Researcher: The N-terminal methionine of this target, molluscan late endosomal/lysosomal adaptor and MAPK and MTOR activator 4, sits between the chains of an antibody Fv.

Target: MAAHGIDRIPDSLGFLVLTEDGAVISSGGQLENDEVTATKITKLVHTAYNIPVTADKKDVMKRLLVVLNDVVFVITVSQHKIFVSKRIYNPQDPVPA

Starting Fv: VH: QVELVQSGAEVKKPGESLKISCKGSGYNFTSYYIGWVRQAPGKGLEWMGIIYPYSGNTRYSPSFQGQVTISADKSISTAYLQWSSLKASDTAMYYCATFDEFNPDEEYWGQGTLVTVSS VL: DIALTQPASVSGSPGQSITISCTGTSSDGGDILFVSWYQQHPGKAPKLMIYDDTDRASGVSNRFSGSKSGNTASLTISGLQAEDEADYYCSSDSFSSSKEVFGGGTKLTVL

In silico complex, binder last:
């Protein structure tokens, strides 16, 4: 059931599907043709890959959540693509265990 | 513990209306998406649509757009699936399920509601 | 639109490993995305086993593993046990149709 940057969830404000290098493959909503946001998110993903937050070499980043006051960016890397979903953020959302 | 309890089995005739429910407990109801899944007798699973109870906003599978209404009443932690005019082809088991993007490893399903539509 | 094809049935003996395949075909060239696997015992609701192609759901035994290569996802069950006898469904997101798509299901028999 979980959605990852796909435009099938409610409260989606916009989405991007990017190449590994940040080129926009598809876009919609508030992120329609938003190359500036695409560039920034691509830099975030590349930087996150280069910063080992744990000592375990088997730990691979799969998702990056950028939580702001009223919105969240859910960023998922799969099949050499970057999937971005911008959504309304509920402050009551559970914190990952 | 997170629990989804669905309303009881229904036996209906074609053309009748129906509203079935899915009540959540043991968690913050507005923080989880609620999805609806159909399973016709002896058949596989079909995704029908989803609601985010915080906003009340919905998305439907194209196959079910205009065929059903998904809604929620967050004051009583309950989601609904509703038909204005049932058809015999609506005979199926209906499941609700919760999930969220902050804890994608956790997904909880209701026990199912069997809907039988026959003349 | 993406259609997911699973074998109708697979079987194995206790202690063996088995693999269930899930192959996506698309009229619009779309790929399978974020594959999940569900276990369903008779008369019961589905249970999430694998999400995001390879990740085990909370409380799921490490005997269950998922993989994906190209447009084919696989669920592997090692150390097969009698309680593994169930129906198994794969699912994928369909970007072009804005929906989740399920495979037709595979009945696993433990002999």
């Amino acid at each position: 059931m979980a959605a990852h940057g796909i435009d099938r969830i409610p409260d989606s404000l916009g989405f991007l599907v990017l190449t590994e290098d940040g080129a926009v493959i598809s876009s919609g909503g508030q992120l329609e043709n938003d190359e500036v946001t695409a560039t920034k998110i691509t830099k975030l993903v590349h930087t996150a890959y280069n910063i080992p937050v744990t000592a375990d070499k088997k730990d691979v980043m799969k998702r990056l959540l950028v939580v702001l006051n009223d919105v969240v960016f859910v960023i998922t890397v799969s099949q050499h693509k970057i999937f971005v979903s911008k959504r309304i953020y509920n402050p009551q959302d559970p914190v990952p265990a | 513990q997170v629990e989804l309890v669905q309303s009881g089995a229904e036996v209906k005739k074609p053309g009748e209306s129906l509203k079935i429910s899915c009540k959540g407990s043991g968690y913050n109801f507005t923080s989880y998406y609620i999805g609806w899944v159909r399973q016709a007798p002896g058949k596989g699973l079909e995704w029908m649509g989803i609601i985010y109870p915080y906003s009340g906003n919905t998305r439907y599978s194209p196959s079910f757009q205009g065929q059903v209404t998904i809604s929620a009443d967050k004051s009583i932690s309950t989601a609904y699936l509703q038909w204005s005019s049932l058809k015999a082809s609506d005979t199926a088991m209906y499941y609700c399920a919760t999930f969220d993007e902050f804890n994608p490893d956790e997904e909880y399903w209701g026990q199912g509601t069997l809907v039988t539509v026959s003349s | 639109d993406i259609a997911l094809t699973q074998p109708a049935s697979v079987s194995g003996s206790p202690g063996q490993s088995i693999t269930i395949s899930c192959t996506g075909t698309s009229s619009d060239g779309g790929d399978i995305l974020f594959v999940s696997w569900y276990q369903q015992h008779p008369g019961k609701a589905p249970k999430l086993m694998i999400y995001d192609d390879t990740d085990r759901a909370s409380g799921v035994s490490n005997r269950f593993s998922g993989s994906k290569s190209g447009n084919t996802a696989s669920l592997t069950i090692s150390g097969l046990q009698a309680e593994d006898e169930a129906d198994y469904y794969c699912s994928s997101d369909s970007f072009s149709s804005s929906k989740e798509v399920f495979g037709g299901g595979t009945k696993l028999t433990v002999l």

Modeller: Every structure and binding change here is computed, with no measurement to confirm it. Binder residues carry VH or VL and are numbered sequentially along each chain; unprefixed residues are the target's.

Researcher: In CDR-H3, VH F99 touches M1 and VH F102 touches L65, V67 and Y89; in CDR-L2, VL D52 hydrogen-bonds to H4. Is the mutant with VH F99V, VH F102M and VL D52S predicted to strengthen or weaken binding?

Modeller: To weaken it greatly. No reliable pose emerges, so contacts cannot say why.

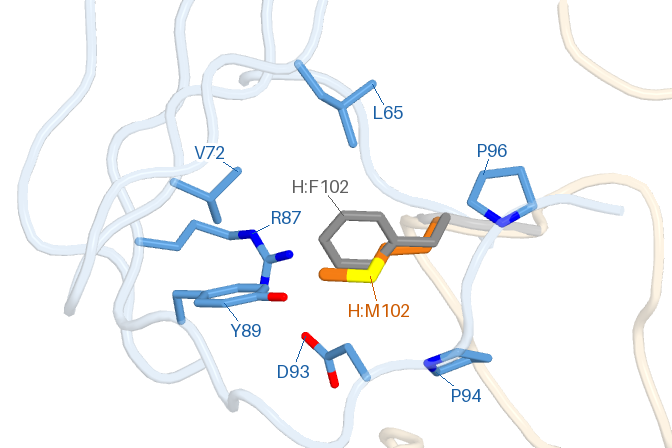
VH F102M overlaid on the earlier pose near L65 and Y89, with the old side chain gray, the new orange and target residues blue. The close-ups each come from a single predicted structure, whose polar contacts are dashed; some don't hold up in repeat predictions, and the text doesn't count them.

Researcher: VH F99 and CDR-L3's VL E100 touch M1, while VH D100 has no steady partner. Could VH F99D, VH D100S and VL E100L weaken the interaction?

Modeller: Unlikely; they are predicted to strengthen it, and this mutant becomes the template for further edits. VH D99 hydrogen-bonds to A3's backbone, and VL L100 meets M1 and R8. Plausibly aspartate suits the exposed backbone and leucine the greasy methionine.

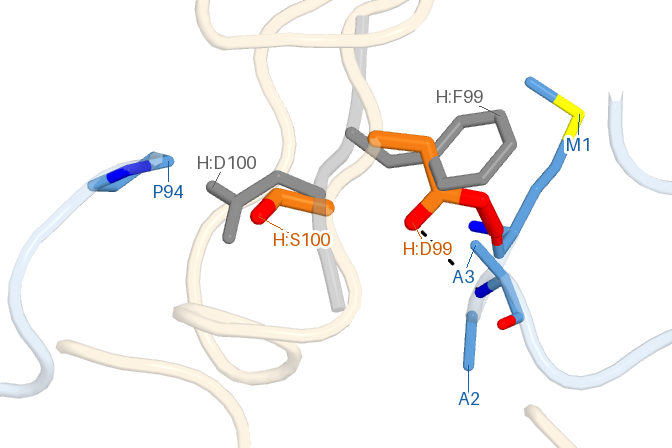
VH F99D and VH D100S beside M1, A2, A3 and P94.

Researcher: VH S100 grazes A3 and P94, VH F102 covers the L65 patch, and VL T54 hydrogen-bonds to K62. Should I worry about VH S100M, VH F102N and VL T54W?

Modeller: Yes, binding is predicted to worsen. VH N102 only brushes L65, and the other two find no steady partner. Asparagine is probably too small and polar for that patch.

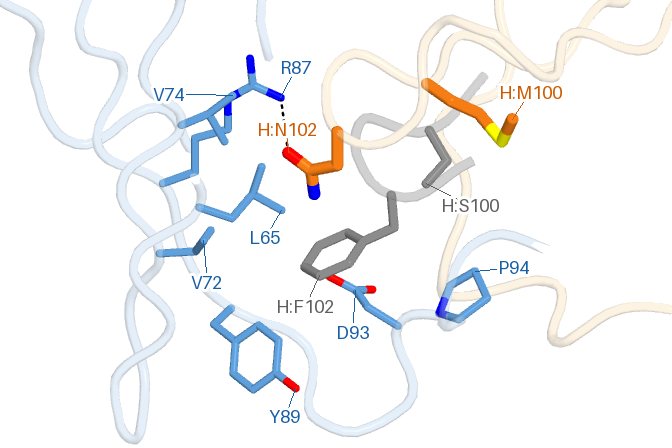
VH F102N and VH S100M near L65, Y89 and P94.

Researcher: VH S31 in CDR-H1 bonds to Q92's backbone, VH Y54 in CDR-H2 rests on N90, and VH A97 grazes M1. Do VH S31N, VH Y54N and VH A97P improve on the template?

Modeller: No, they are a predicted step backward. VH N54 bonds to N90 and VH P97 meets M1, but CDR-H1's hydrogen bonds to Q92 disappear, perhaps outweighing those gains.

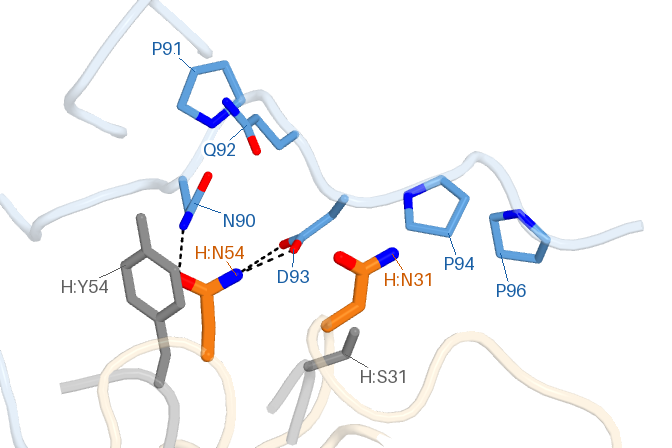
VH S31N and VH Y54N near N90, Q92 and P94.

Researcher: VH N103 skims the target's C-terminal tail, and VL F34 in CDR-L1 touches H4, T76, S78 and F83. Do VH N103E and VL F34L reduce affinity?

Modeller: No, predicted affinity increases, making this the template. VH E103 settles on P94, and VL L34 keeps T76 and F83. The smaller leucine may let VL D52 reach T76, as it now does.

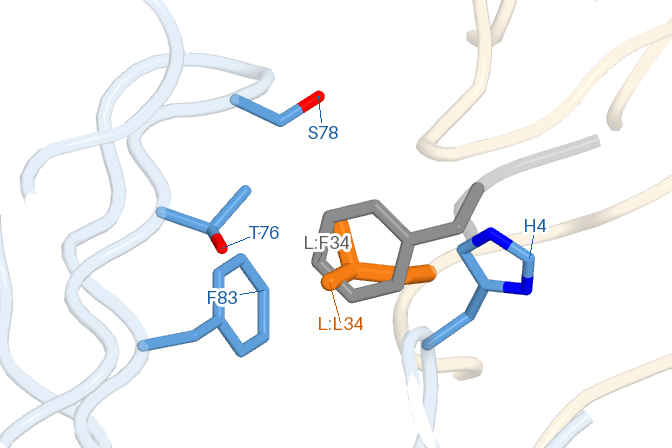
VL F34L beside H4, T76, S78 and F83.

Researcher: VH I51 grazes P10, VH F102 covers its hydrophobic patch, and VH P104 meets H4 and R63. With VH I51Q, VH F102Y and VH P104Y, would binding suffer?

Modeller: Yes, severely, by prediction. VH Y104 still touches H4 and R63, while VH Y102 bonds to D93 but leaves V67 and Y89. Its hydroxyl may draw the ring off the patch.

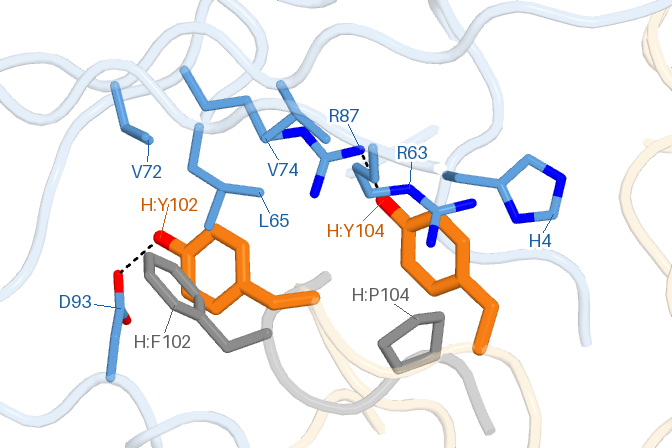
VH F102Y and VH P104Y near H4, R63, L65 and D93.

Researcher: VH S55 in CDR-H2 hydrogen-bonds to D11, and VL L34 touches T76 and F83. Are VH S55Y and VL L34Y predicted to strengthen or weaken binding?

Modeller: To weaken it sharply. VH Y55 trades D11 for I88; VL Y34 bonds to T76 but loses F83. The added bulk may displace CDR-H2, which sheds packing against P10 and D11.

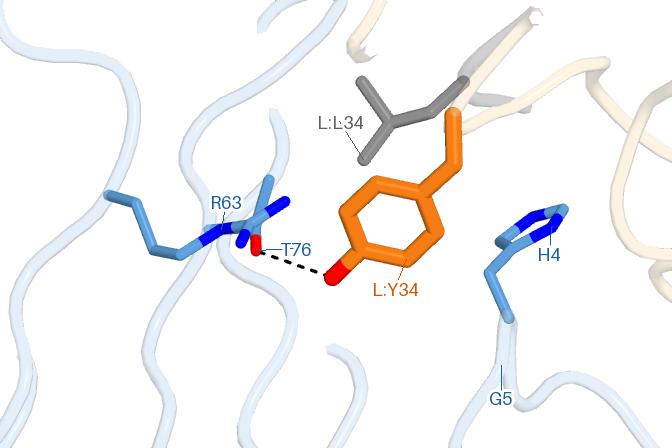
VL L34Y near H4 and T76, with the old binder overlaid on the new pose.

Researcher: VH D99 bonds to the backbone from M1 to A3, and VL D93 in CDR-L3 salt-bridges R8. Could VH D99N and VL D93I weaken the interaction?

Modeller: Yes, a large loss is expected. VH N99 merely brushes M1 and A3, and VL I93 touches only I6. Asparagine nearly matches aspartate's shape, suggesting that charge matters, though neither edit is isolated.

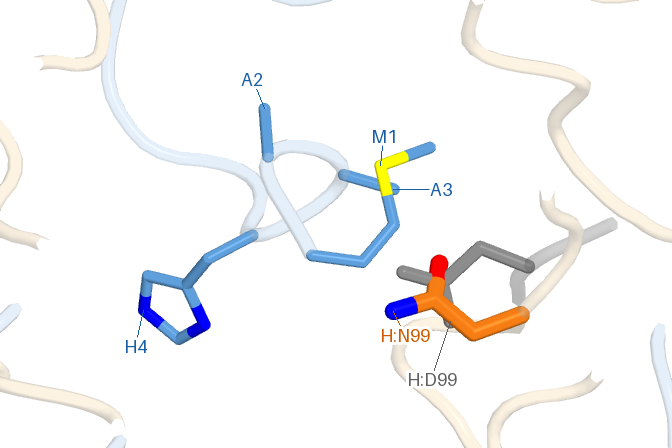
VH D99N beside M1, A2, A3 and H4.

Researcher: VH D99 holds that backbone, VH S100 touches P94, and VL L34 meets T76 and F83. Should I fear the reversions VH D99F, VH S100D and VL L34F?

Modeller: Yes, predicted binding worsens greatly. VL F34 regains H4 and S78, but VH D100 loses P94 and VH F99 packs without hydrogen bonds. Packing apparently cannot replace them.

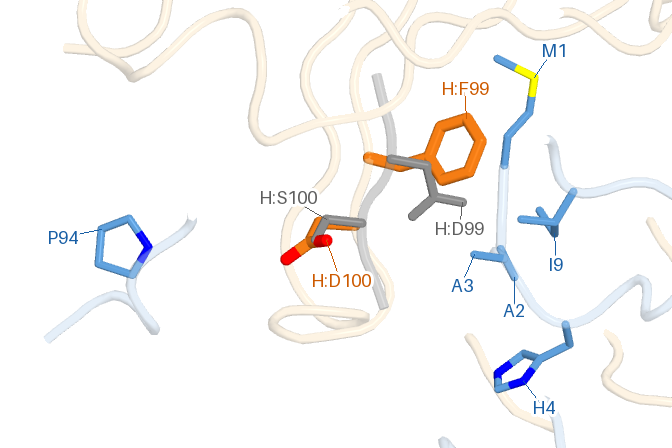
VH D99F and VH S100D near M1, A2, A3 and P94.

Researcher: VH R59 bonds to D7's backbone and touches R8 and P10; VL D93 pairs with R8. Is the mutant with VH R59H and VL D93W an improvement?

Modeller: No, it is a computed step backward. VH H59 keeps only R8. VL W93 bonds to D7 but cannot form the salt bridge, a likely cost.

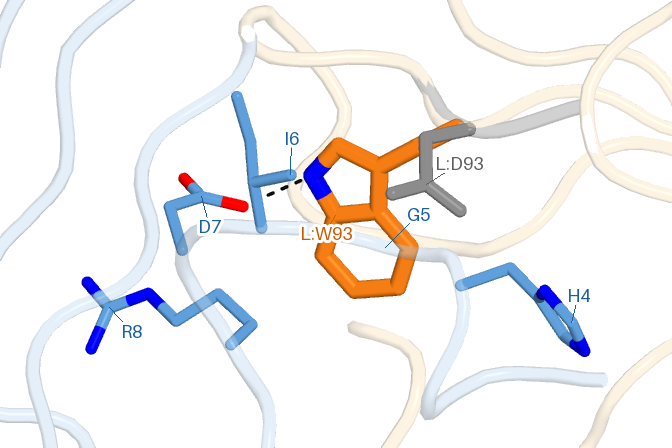
VL D93W beside G5, D7 and R8.

Researcher: VH S100 touches P94, while VH P104 rests on R63 and bonds through its backbone to H4. Do VH S100D and VH P104L reduce affinity?

Modeller: Yes, modelled affinity drops steeply. VH D100 has no steady partner, and VH L104 keeps R63 but loses H4. Proline's rigidity may help shape the loop.

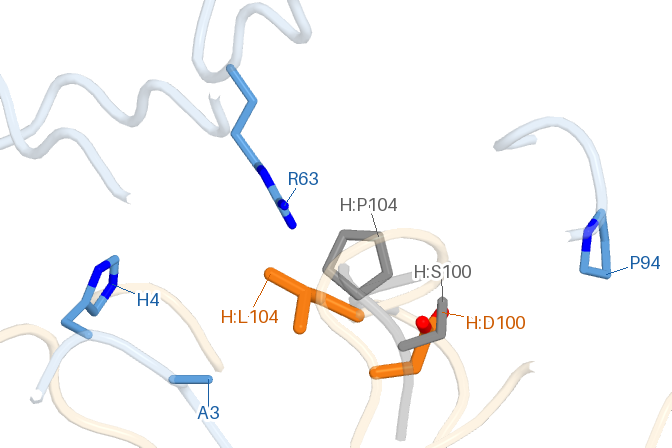
VH P104L and VH S100D near H4, R63 and P94.

Researcher: VH Y54 rests on N90, while VH T58 and VL S97 lack steady contacts. With VH Y54G, VH T58S and VL S97E, would binding suffer?

Modeller: No, predicted binding actually improves, and this becomes the template. VH S58 just grazes P10 and the other two hold nothing, so contacts do not explain the gain.

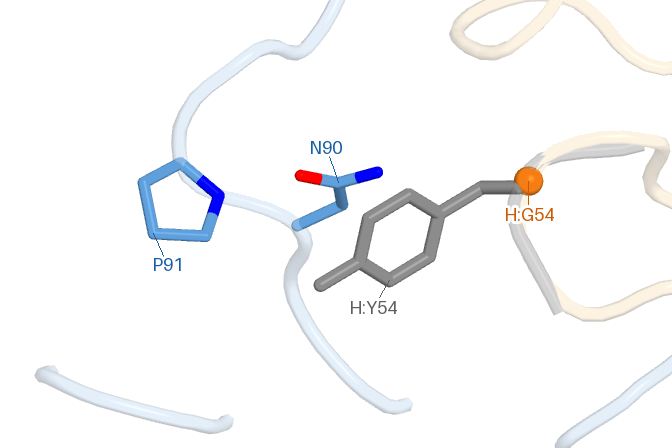
VH Y54G beside N90 and P91.

Researcher: VH S55 bonds to D11, VH S100 grazes A3, and VH F102 covers L65, V67 and Y89. Should VH S55D, VH S100T and VH F102Y strengthen or weaken binding?

Modeller: They are predicted to weaken it greatly. VH T100 still grazes A3, but VH Y102 retains only L65, and VH D55 leaves D11, possibly through charge repulsion.

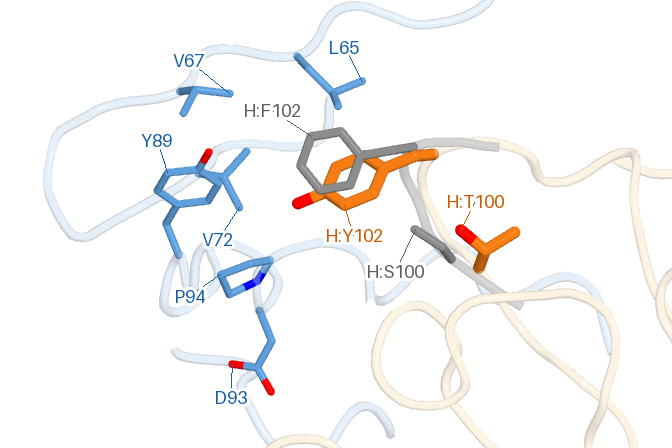
VH F102Y and VH S100T near L65, V67 and Y89.

Researcher: VH S55 holds D11, VH D99 grips the N-terminal backbone, and VL T54 skims K62 and Q79. Could VH S55H, VH D99I and VL T54Q weaken the interaction?

Modeller: Yes, heavily, in the prediction. VH H55 switches to N90 and VL Q54 bonds to S78. VH I99 touches A2 and A3 without hydrogen bonds, probably a poor exchange.

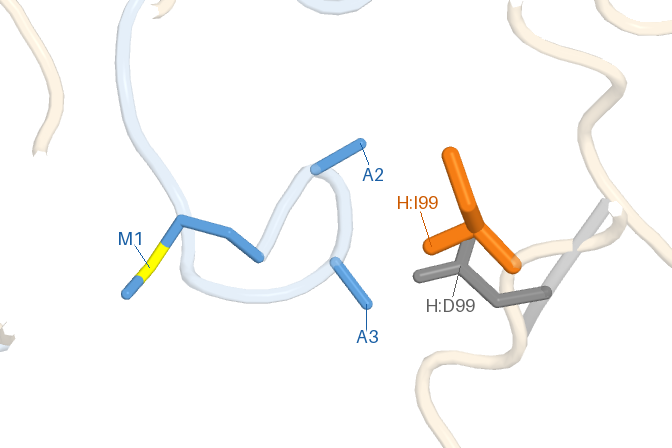
VH D99I beside M1, A2 and A3.

Researcher: VH S100 grazes A3, VL D52 salt-bridges R63, and VL L100 touches M1 and R8. I worry that VH S100L, VL D52A and VL L100Y might wreck binding. Should I?

Modeller: Yes, predicted binding is far worse. Without a trustworthy pose, a lost salt bridge and crowding around M1 are only guesses.

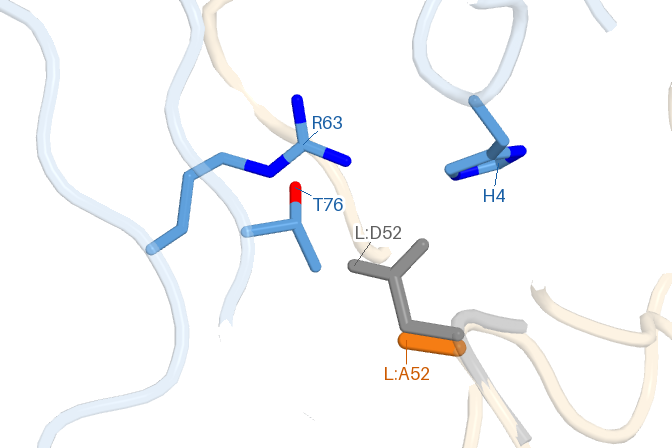
VL D52A overlaid on the earlier pose near H4, R63 and T76.

Researcher: VH S31 grazes Q92, VH Y52 touches P10 and N90, and VL K99 skims R8. Do VH S31G, VH Y52F and VL K99G improve on the template?

Modeller: No, they are predicted to be on par, so the template stays. VH F52 keeps P10 and both glycines make only glancing contact, suggesting that the tyrosine's hydroxyl is dispensable.

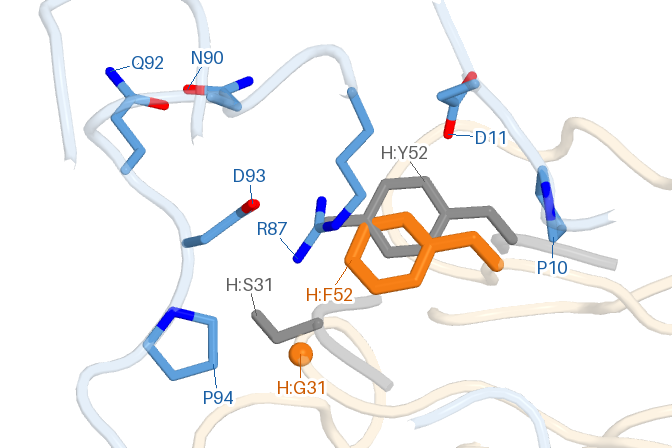
VH Y52F and VH S31G near P10, N90 and Q92.

Researcher: VH E107 in CDR-H3 bonds to M1's backbone, and VL D55 in CDR-L2 salt-bridges K62. Do VH E107W and VL D55W reduce affinity?

Modeller: Yes, computed affinity falls drastically, leaving no dependable pose. Bulky, neutral tryptophans presumably cannot stand in for these acids.

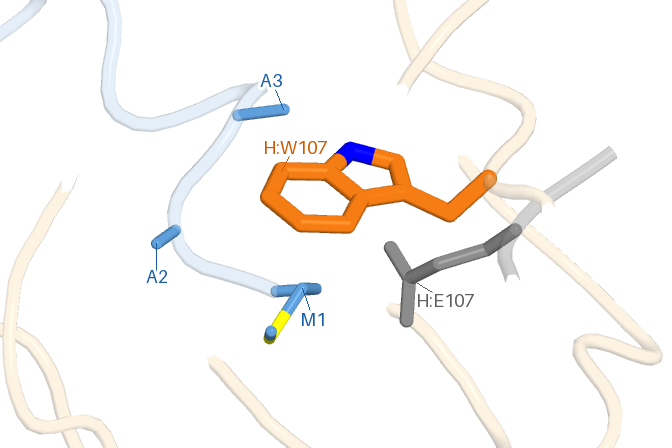
VH E107W beside M1, A2 and A3.

Researcher: Which design is best overall?

Modeller: The current template, predicted to bind far better than the start. It carries VH Y54G, VH T58S, VH F99D, VH D100S, VH N103E, VL F34L, VL S97E and VL E100L.

Final Fv: VH: QVELVQSGAEVKKPGESLKISCKGSGYNFTSYYIGWVRQAPGKGLEWMGIIYPGSGNSRYSPSFQGQVTISADKSISTAYLQWSSLKASDTAMYYCATDSEFEPDEEYWGQGTLVTVSS VL: DIALTQPASVSGSPGQSITISCTGTSSDGGDILLVSWYQQHPGKAPKLMIYDDTDRASGVSNRFSGSKSGNTASLTISGLQAEDEADYYCSSDSFSESKLVFGGGTKLTVL

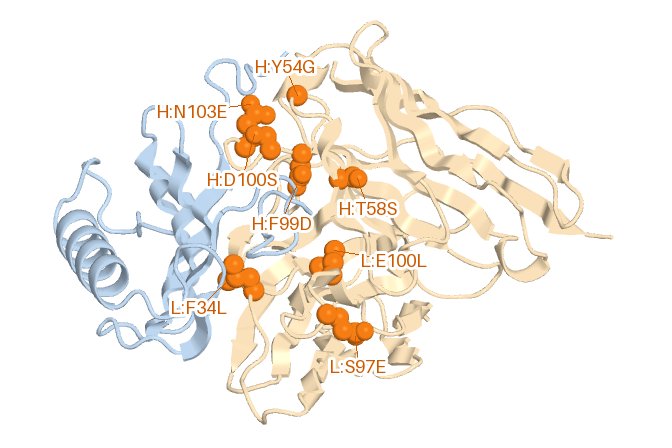
The final complex, with the target pale blue, the binder pale orange and side chains differing from the start as orange spheres.

Researcher: What does this target want from a binder?

Modeller: The edits come in groups, so individual roles are inferred. The predictions favor acids, VH D99 and VH E107, on the N-terminal backbone, with hydrophobic VH W47 and VL L100 around M1. They favor VH F102 on L65, V67 and Y89, an aromatic ring at VH 52 against P10, and VL L34 on T76 and F83. Aspartates at VL 52, VL 55 and VL 93 pair with R63, K62 and R8, respectively.

They also favor small serines at VH 55 and VH 100, and proline at VH 104. They disfavor enlarging those serines, making VH 102 more polar, or trading the paired acids for neutral side chains, even when new contacts appear.